# Reading an antibody interface on a prefoldin subunit

A tyrosine on a short strand is the most distinctive residue of this site, with a phenylalanine on a neighboring strand and loops and helices around them. The target is a prefoldin subunit from Colletotrichum, possibly one domain of it, and the binder is an antibody Fv. Every structure and binding outcome here was predicted by computation, and none was measured.

Target sequence: MSIPNQALEKLIREIESQAIVAQQQIGQARTQMTAKQREMRMVRLTLDEVSSLPSDLNVYEGVGKMFIALPTPQLTQKLEGQIKDREGEVEKLSQKLHYLETTYKNSRQHIDQMLKAQS

Starting design: VH: QVHLVQSGAEVKEPGSSVTVSCKASGGTDSIAAVSWVRQAPGQGLEWMGGINVNRGTATSAQRFQGRVTFTADESTTTVYMDLSSLRSDDTAVYYCARIGFIIGESGVSRLVILLDSWGQGTLVTVSS VL: EIVMTQSPATLSLSSGERATLSCRASRSVFGSFAWYQQKPGQAPRLLIYDASTRATGFSARFAGSGSGTEFTLTISSLQSEDSAIYYCQQRLLGLRWTFGQGTKVEIK

This is the structural model for those sequences.
Amino acid sequence: MSIPNQALEKLIREIESQAIVAQQQIGQARTQMTAKQREMRMVRLTLDEVSSLPSDLNVYEGVGKMFIALPTPQLTQKLEGQIKDREGEVEKLSQKLHYLETTYKNSRQHIDQMLKAQS
Amino acid sequence: QVHLVQSGAEVKEPGSSVTVSCKASGGTDSIAAVSWVRQAPGQGLEWMGGINVNRGTATSAQRFQGRVTFTADESTTTVYMDLSSLRSDDTAVYYCARIGFIIGESGVSRLVILLDSWGQGTLVTVSS
Amino acid sequence: EIVMTQSPATLSLSSGERATLSCRASRSVFGSFAWYQQKPGQAPRLLIYDASTRATGFSARFAGSGSGTEFTLTISSLQSEDSAIYYCQQRLLGLRWTFGQGTKVEIK
């Protein structure tokens, strides 16, 4: 008789609650990562389309109620920046996922050990 | 702002050919590509084809392959549509339209390609 | 091959009413979607591009929406000058184009 059953049950409920929150956060992070990867694919398609245009062709950008010419090097740099930003976000989400999955796995193993020791 | 001015109306006999011109004026931008669209009386819009002015390369809708030719004269900023072997069902208003290239912003940048300036139209009547 | 189907064929409304025009594509494409206005005896005019962006020179009464295969043009308070035929249009790969059959909007 090391730990009262009520104290153990409370601790298990607290760990299980944290595991539920972690699972919700894992799902959210996966959804966000998939969305960013989709956006990167779309921007890469735009970059390919722009690369196929004649070098002297004007591509226009809407600014308020007006269109302004956007030079191809500037447009390419803008598109590459959009890809780089999403790559950084995916990396951050991947690190967050690794942490959350590890934390969840360790929480489940801890509960299993506690239950075995009681028996 | 680019304005497209087309040649005047024509009356043609079946089996003959017609050439419709489309001249760009009034703008500071070059015309890179032009599309051609026709509209028979009381009917909708039908895409015929187009030309990349810089390269002189043309694409036609399958329905018109073998009968339509698109050409350009950069020195006069004019494009031409030649339609041969005319039939009565070729009676229509023929439009040229500039192909414009715009970056759309909807979360990420996308290339938006559209028909942003249209000529006034050329009525071609094919009568027997 | 993509088919653009517009409905209704004719929309007859009183001045000030809200008009809703529908366009359905037979399959989804990532290309540009546009609406054109054509008045009698005139060339078509670009009205909405990229599904929801209004072209210069058109009132805020015109709004476009939709994505995938379903697109809508709304005229919030119909005016007499809005009486026209409206065409939806989708760009296909390689600078090819397809149009819907048109919706005629009339003022009673």

Numbering is sequential along each chain and follows no antibody scheme. Binder residues are labeled heavy-chain or light-chain. Each variant was compared with the template, meaning the best design up to that point.

At the start, heavy-chain CDR-H3 made most of the contacts. Its F101 and I103 formed backbone hydrogen bonds with target Y60, its E105 formed a salt bridge with target K78, and its S109 hydrogen-bonded to target T46 and Q82. Light-chain R91 formed a salt bridge with target E49.

## 1. Heavy-chain V108L

Here heavy-chain V108L lowered predicted binding. The CDR-H3 valine had rested against target helix residues E39 and V43. The leucine variant gave no reliable pose, so one can only suspect that the longer side chain fitted this surface poorly. Valine stayed.

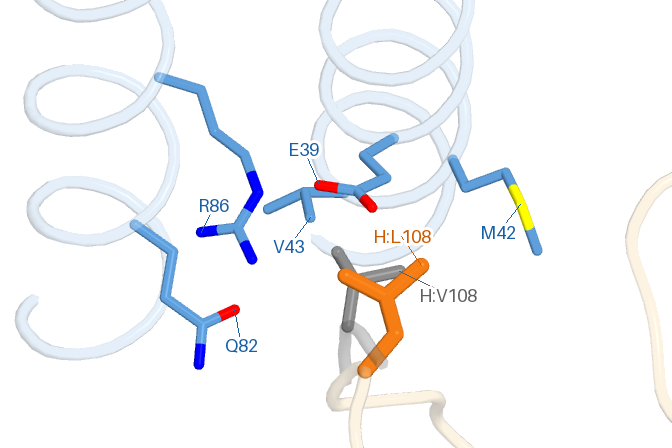
Heavy-chain V108L near target E39, M42 and V43, with the old side chain gray, the new one orange and target residues blue. Each close-up shows one of several predicted models, with close polar atoms joined by dashes; the text goes by what most predictions agree on, which may be fewer bonds.

## 2. Light-chain T56R

Predicted binding after light-chain T56R was about the same. The CDR-L2 threonine had made no consistent contact, whereas arginine reached target F67. Arginine can lie against an aromatic ring, but this contact apparently added little, and the mutation was not kept.

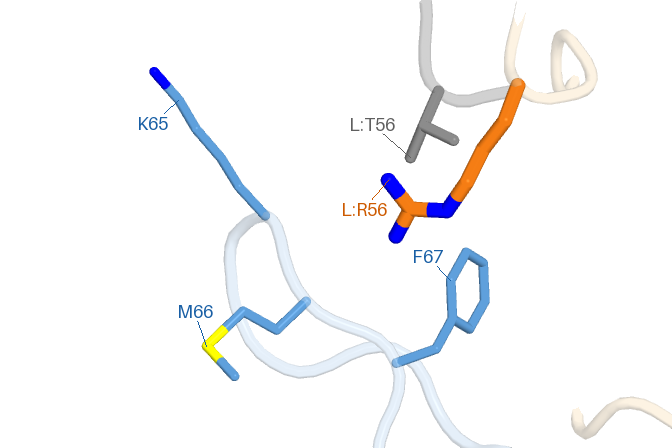
Light-chain T56R with target K65, M66 and F67.

## 3. Heavy-chain D29E

Heavy-chain D29E came out near parity in predicted affinity. In CDR-H1, aspartate had touched target Y60 and hydrogen-bonded to it. Glutamate, one carbon longer, kept neither interaction, which suggests that they had been worth little. The template was unchanged.

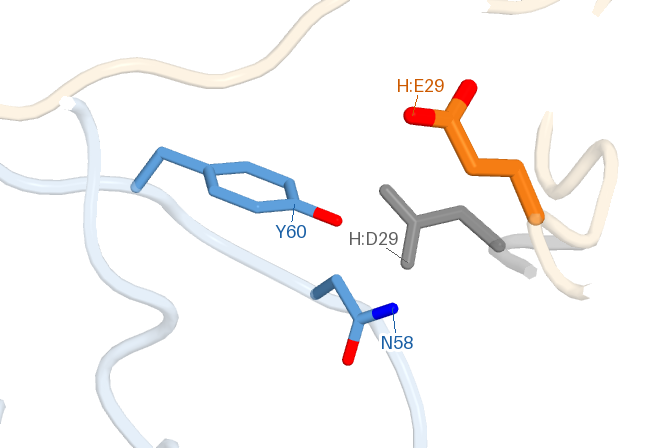
Heavy-chain D29E beside target N58 and Y60.

## 4. Heavy-chain G100F

For heavy-chain G100F, the model expected binding to rise sharply. Glycine, having no side chain, had made no stable contact from this CDR-H3 position. Phenylalanine settled against both target Y60 and F67, and probably helped by covering their rings with a broad nonpolar surface.

Elsewhere, light-chain L93 gained contact with target E49, while heavy-chain I103 lost contact with target V59. This variant became the template.

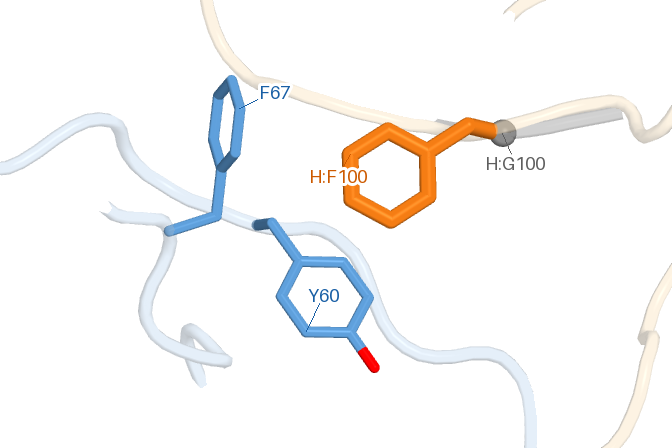
Heavy-chain G100F with target Y60 and F67.

## 5. Heavy-chain N52Y, F101H and G107P

Heavy-chain N52Y, F101H and G107P together had a predicted binding advantage over the template. In CDR-H2, asparagine had only grazed target P54, while tyrosine lay against P54 and L57. In CDR-H3, histidine preserved the phenylalanine's contacts with target L53, L57 and V59 and its backbone bond to Y60. Proline reached target M42, where glycine had made no lasting contact.

Heavy-chain R55 also gained a hydrogen bond to target S55, and heavy-chain R110 gained contact with M42. Wider nonpolar coverage and a stiffer loop are plausible explanations, but no single mutation can be credited. All three were carried forward.

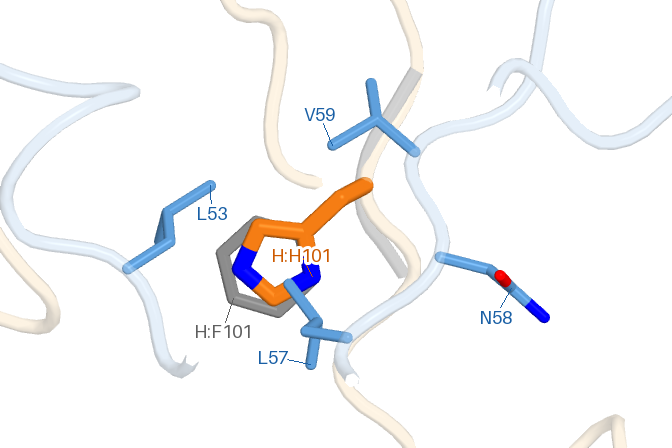
Heavy-chain F101H among target L53, L57, N58 and V59.

## 6. Heavy-chain I103L

Per the model, heavy-chain I103L probably left recognition of the target intact. Both isomers made the CDR-H3 backbone bond to target Y60 and touched L75. Leucine exchanged contact with target E61 for K78, and heavy-chain A32 gained contact with target L57. Either branching pattern seemed acceptable, and isoleucine stayed.

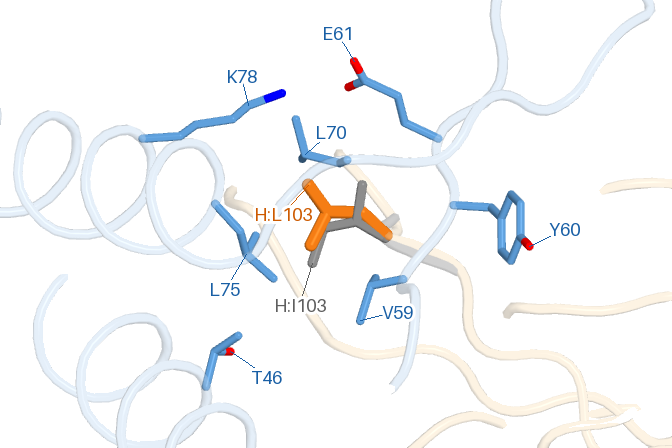
Heavy-chain I103L with target Y60, E61, L75 and K78.

## 7. Heavy-chain I102M

Here heavy-chain I102M kept predicted binding roughly steady. Flexible methionine lay against target Y60 and F67 just as isoleucine had. Nonpolar contact seemed to matter more than exact shape at this CDR-H3 position. The mutation was not adopted.

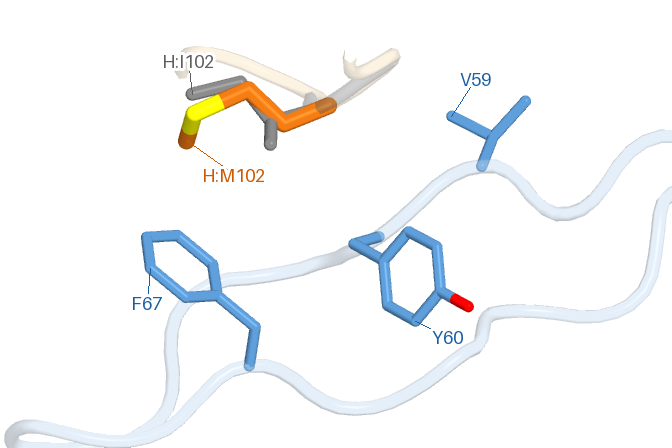
Heavy-chain I102M near target V59, Y60 and F67.

## 8. Light-chain L93R

Modelled binding after light-chain L93R was essentially the same. The CDR-L3 leucine had leaned on target E49, but arginine only brushed it and formed no salt bridge. An opposite charge nearby does not guarantee pairing. Leucine remained.

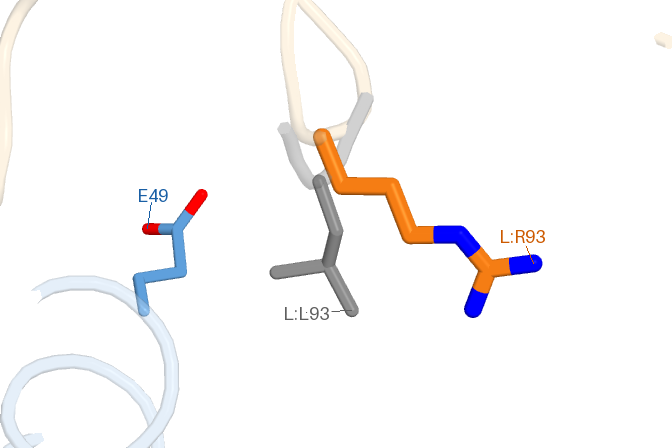
Light-chain L93R beside target E49.

## 9. Heavy-chain Y52E and I103R, light-chain R91H

Heavy-chain Y52E and I103R with light-chain R91H brought a large loss in predicted affinity. In the template, heavy-chain Y52 had covered target P54 and L57, heavy-chain I103 had touched target E61 and L75 and bonded to the Y60 backbone, and light-chain R91 had paired with target E49.

The variant could not be placed with confidence. Putting charges at largely nonpolar contacts and removing a salt-bridging arginine could each have hurt, but their effects cannot be separated. The variant was discarded.

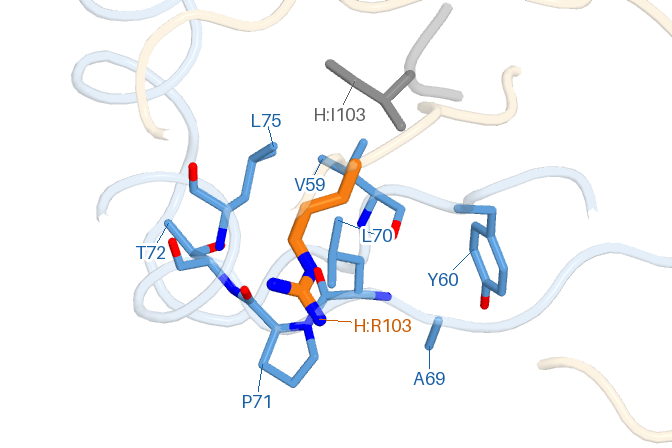
Heavy-chain I103R, laid onto the earlier design's pose, with target V59, Y60, L70 and L75.

## 10. Heavy-chain F100R and R110T, light-chain R91E

For heavy-chain F100R and R110T with light-chain R91E, binding was expected to fall. Heavy-chain R100 still touched target Y60 but no longer F67, and heavy-chain T110 merely skimmed target M42 and T46, where arginine had rested on M42. Light-chain E91 lost the salt bridge to target E49, as would be expected of like charges.

Light-chain F30 also lost contact with target L45, and light-chain G94 lost its backbone hydrogen bond to E49, although light-chain Y49 gained contact with F67. Several losses may have contributed, and none of the mutations was kept.

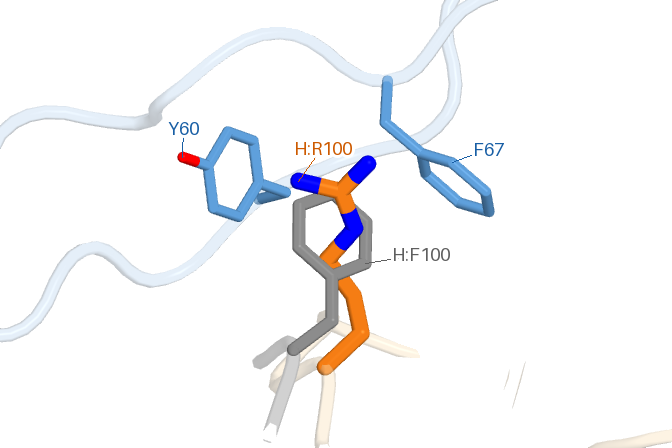
Heavy-chain F100R with target Y60 and F67.

## 11. Heavy-chain D29V

Heavy-chain D29V roughly tied with the template in predicted binding. By now the aspartate only grazed target Y60, and valine made no consistent contact. As with glutamate earlier, the position appeared to contribute little. Aspartate stayed.

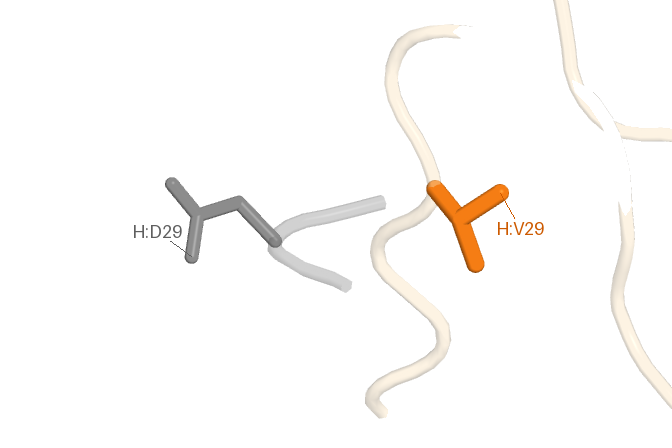
Heavy-chain D29V, with the old binder laid onto the new pose and no target residue close enough to draw.

## 12. Heavy-chain D29L, N54K and P107V

Per the model, heavy-chain D29L, N54K and P107V together probably preserved recognition. Leucine, like aspartate, scarcely reached target Y60. In CDR-H2, lysine made fuller contact with target D56 than asparagine had, though without a salt bridge. Valine gave up proline's contact with target M42, but touched E39 and made a backbone hydrogen bond to R86.

These changes may have been individually small or may have offset one another. The template was retained.

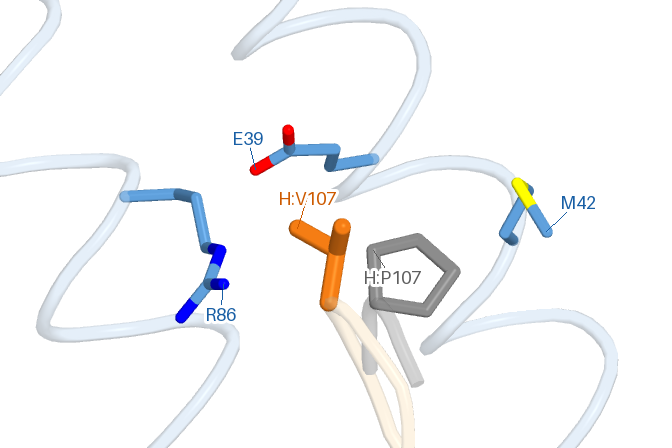
Heavy-chain P107V near target E39, M42 and R86.

## 13. Heavy-chain N54S

Here heavy-chain N54S left predicted binding about level. Serine hydrogen-bonded to target D56, which asparagine had hardly touched. Such a bond may simply replace one with water and bring little net benefit. Serine was not carried forward.

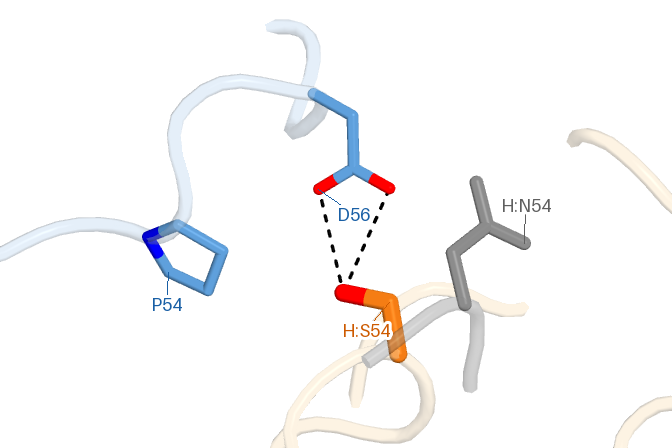
Heavy-chain N54S beside target P54 and D56.

## 14. Heavy-chain A32F, F100L and V108Q

Predicted binding after heavy-chain A32F, F100L and V108Q was weaker. In CDR-H1, phenylalanine improved on alanine's faint contact with target L57, and leucine still reached target Y60 and F67, though without a ring. Glutamine only brushed target M42, V43 and T46, where valine had sat against E39, M42 and V43.

Heavy-chain E105 lost its salt bridge to target K78 along with its closeness to the like-charged E61, and heavy-chain S109 lost its backbone bond to target Q82. This suggests a disturbed CDR-H3 and fits the earlier sensitivity at heavy-chain 108, but does not isolate a cause. The variant was dropped.

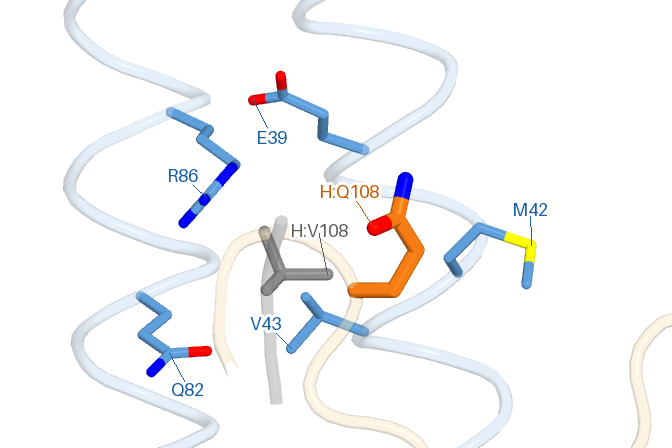
Heavy-chain V108Q with target E39, M42, V43, Q82 and R86.

## 15. Heavy-chain Y52H

Heavy-chain Y52H gave approximate parity in predicted affinity. The smaller ring kept contact with target P54 but lost L57. Heavy-chain A32 and N54 gained contact with target L57 and D56 respectively, perhaps compensating, while light-chain G94 lost its backbone bond to target E49. Tyrosine remained.

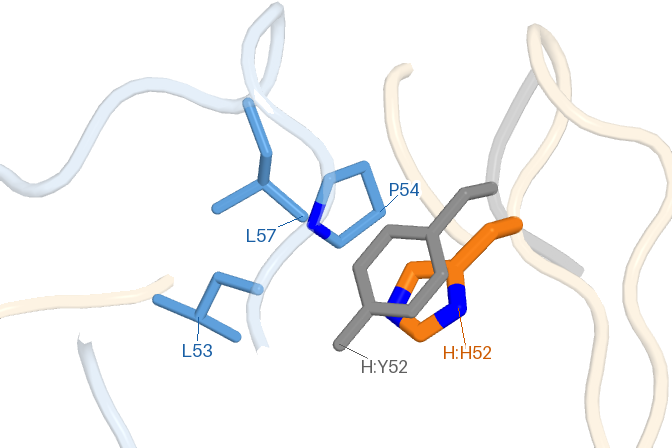
Heavy-chain Y52H near target L53, P54 and L57.

## 16. Heavy-chain D29Y and L111Y, light-chain Y49N

For heavy-chain D29Y and L111Y with light-chain Y49N, the model expected binding to fall steeply. Heavy-chain D29 and the framework residue light-chain Y49 had only skimmed target Y60 and F67 respectively, whereas heavy-chain L111 in CDR-H3 had nestled against target E49, L53 and V59.

No dependable pose emerged. Crowding by tyrosine at heavy-chain 111 is a reasonable suspicion, but the other mutations cannot be excluded. None was kept.

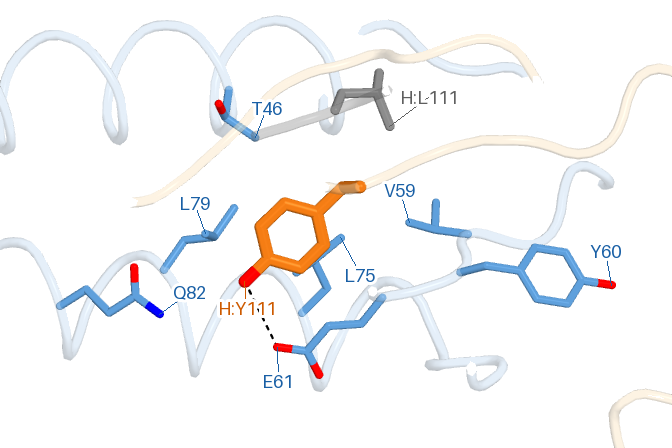
Heavy-chain L111Y among target T46, V59, Y60, L75 and L79.

## 17. Heavy-chain I102W

Heavy-chain I102W and the template were about even in predicted binding. Tryptophan kept isoleucine's contact with target F67 but traded Y60 for E61. As with methionine, a different hydrophobic shape seemed to be accommodated without benefit, so isoleucine stayed.

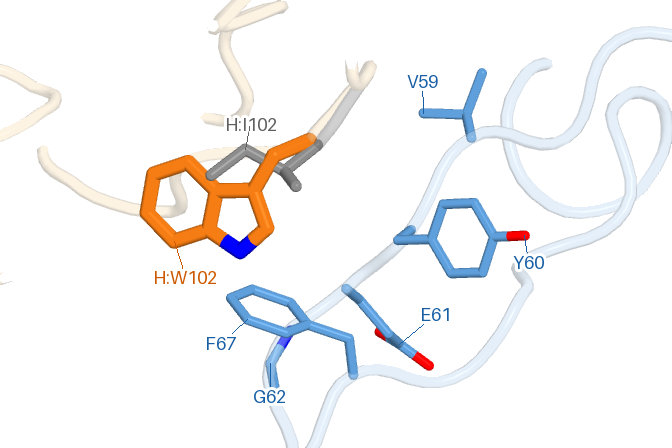
Heavy-chain I102W with target Y60, E61 and F67.

## What this target wants from a binder

The best design was variant 5, carrying heavy-chain N52Y, G100F, F101H and G107P. Its predicted binding was far better than that of the starting design, and its modelled interface was moderately confident.

Final design: VH: QVHLVQSGAEVKEPGSSVTVSCKASGGTDSIAAVSWVRQAPGQGLEWMGGIYVNRGTATSAQRFQGRVTFTADESTTTVYMDLSSLRSDDTAVYYCARIFHIIGESPVSRLVILLDSWGQGTLVTVSS VL: EIVMTQSPATLSLSSGERATLSCRASRSVFGSFAWYQQKPGQAPRLLIYDASTRATGFSARFAGSGSGTEFTLTISSLQSEDSAIYYCQQRLLGLRWTFGQGTKVEIK

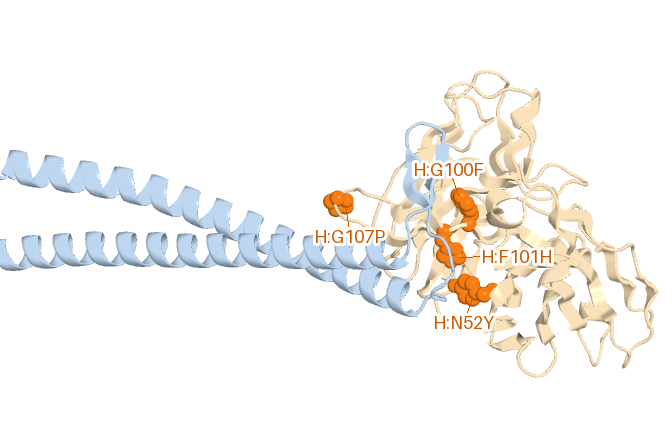
The final complex, with the target pale blue, the binder pale orange and side chains that differ from the start as orange spheres.

The predictions favor a CDR-H3 that bonds to the backbone of target Y60 through heavy-chain 101 and 103 and covers the surrounding nonpolar surface. The clearest preference was for phenylalanine over glycine at heavy-chain 100, against target Y60 and F67. Heavy-chain 102 accepted varied hydrophobic residues, and 103 accepted isoleucine or leucine against target L75. Rings at heavy-chain 52 and 101 suited the target stretch from L53 to V59.

Along the helices, the predictions favor keeping compact valine at heavy-chain 108 and, less certainly, leucine at heavy-chain 111 and light-chain R91 opposite target E49. Proline at heavy-chain 107 was part of an improvement but did not appear essential. Extra contacts from heavy-chain 54 or light-chain 56 brought no clear predicted gain.

The models argue against lengthening heavy-chain 108. They also caution against charges at heavy-chain 52, 100 or 103, more bulk at heavy-chain 111, and loss of the light-chain R91 salt bridge, although those changes were seen only in combination with others.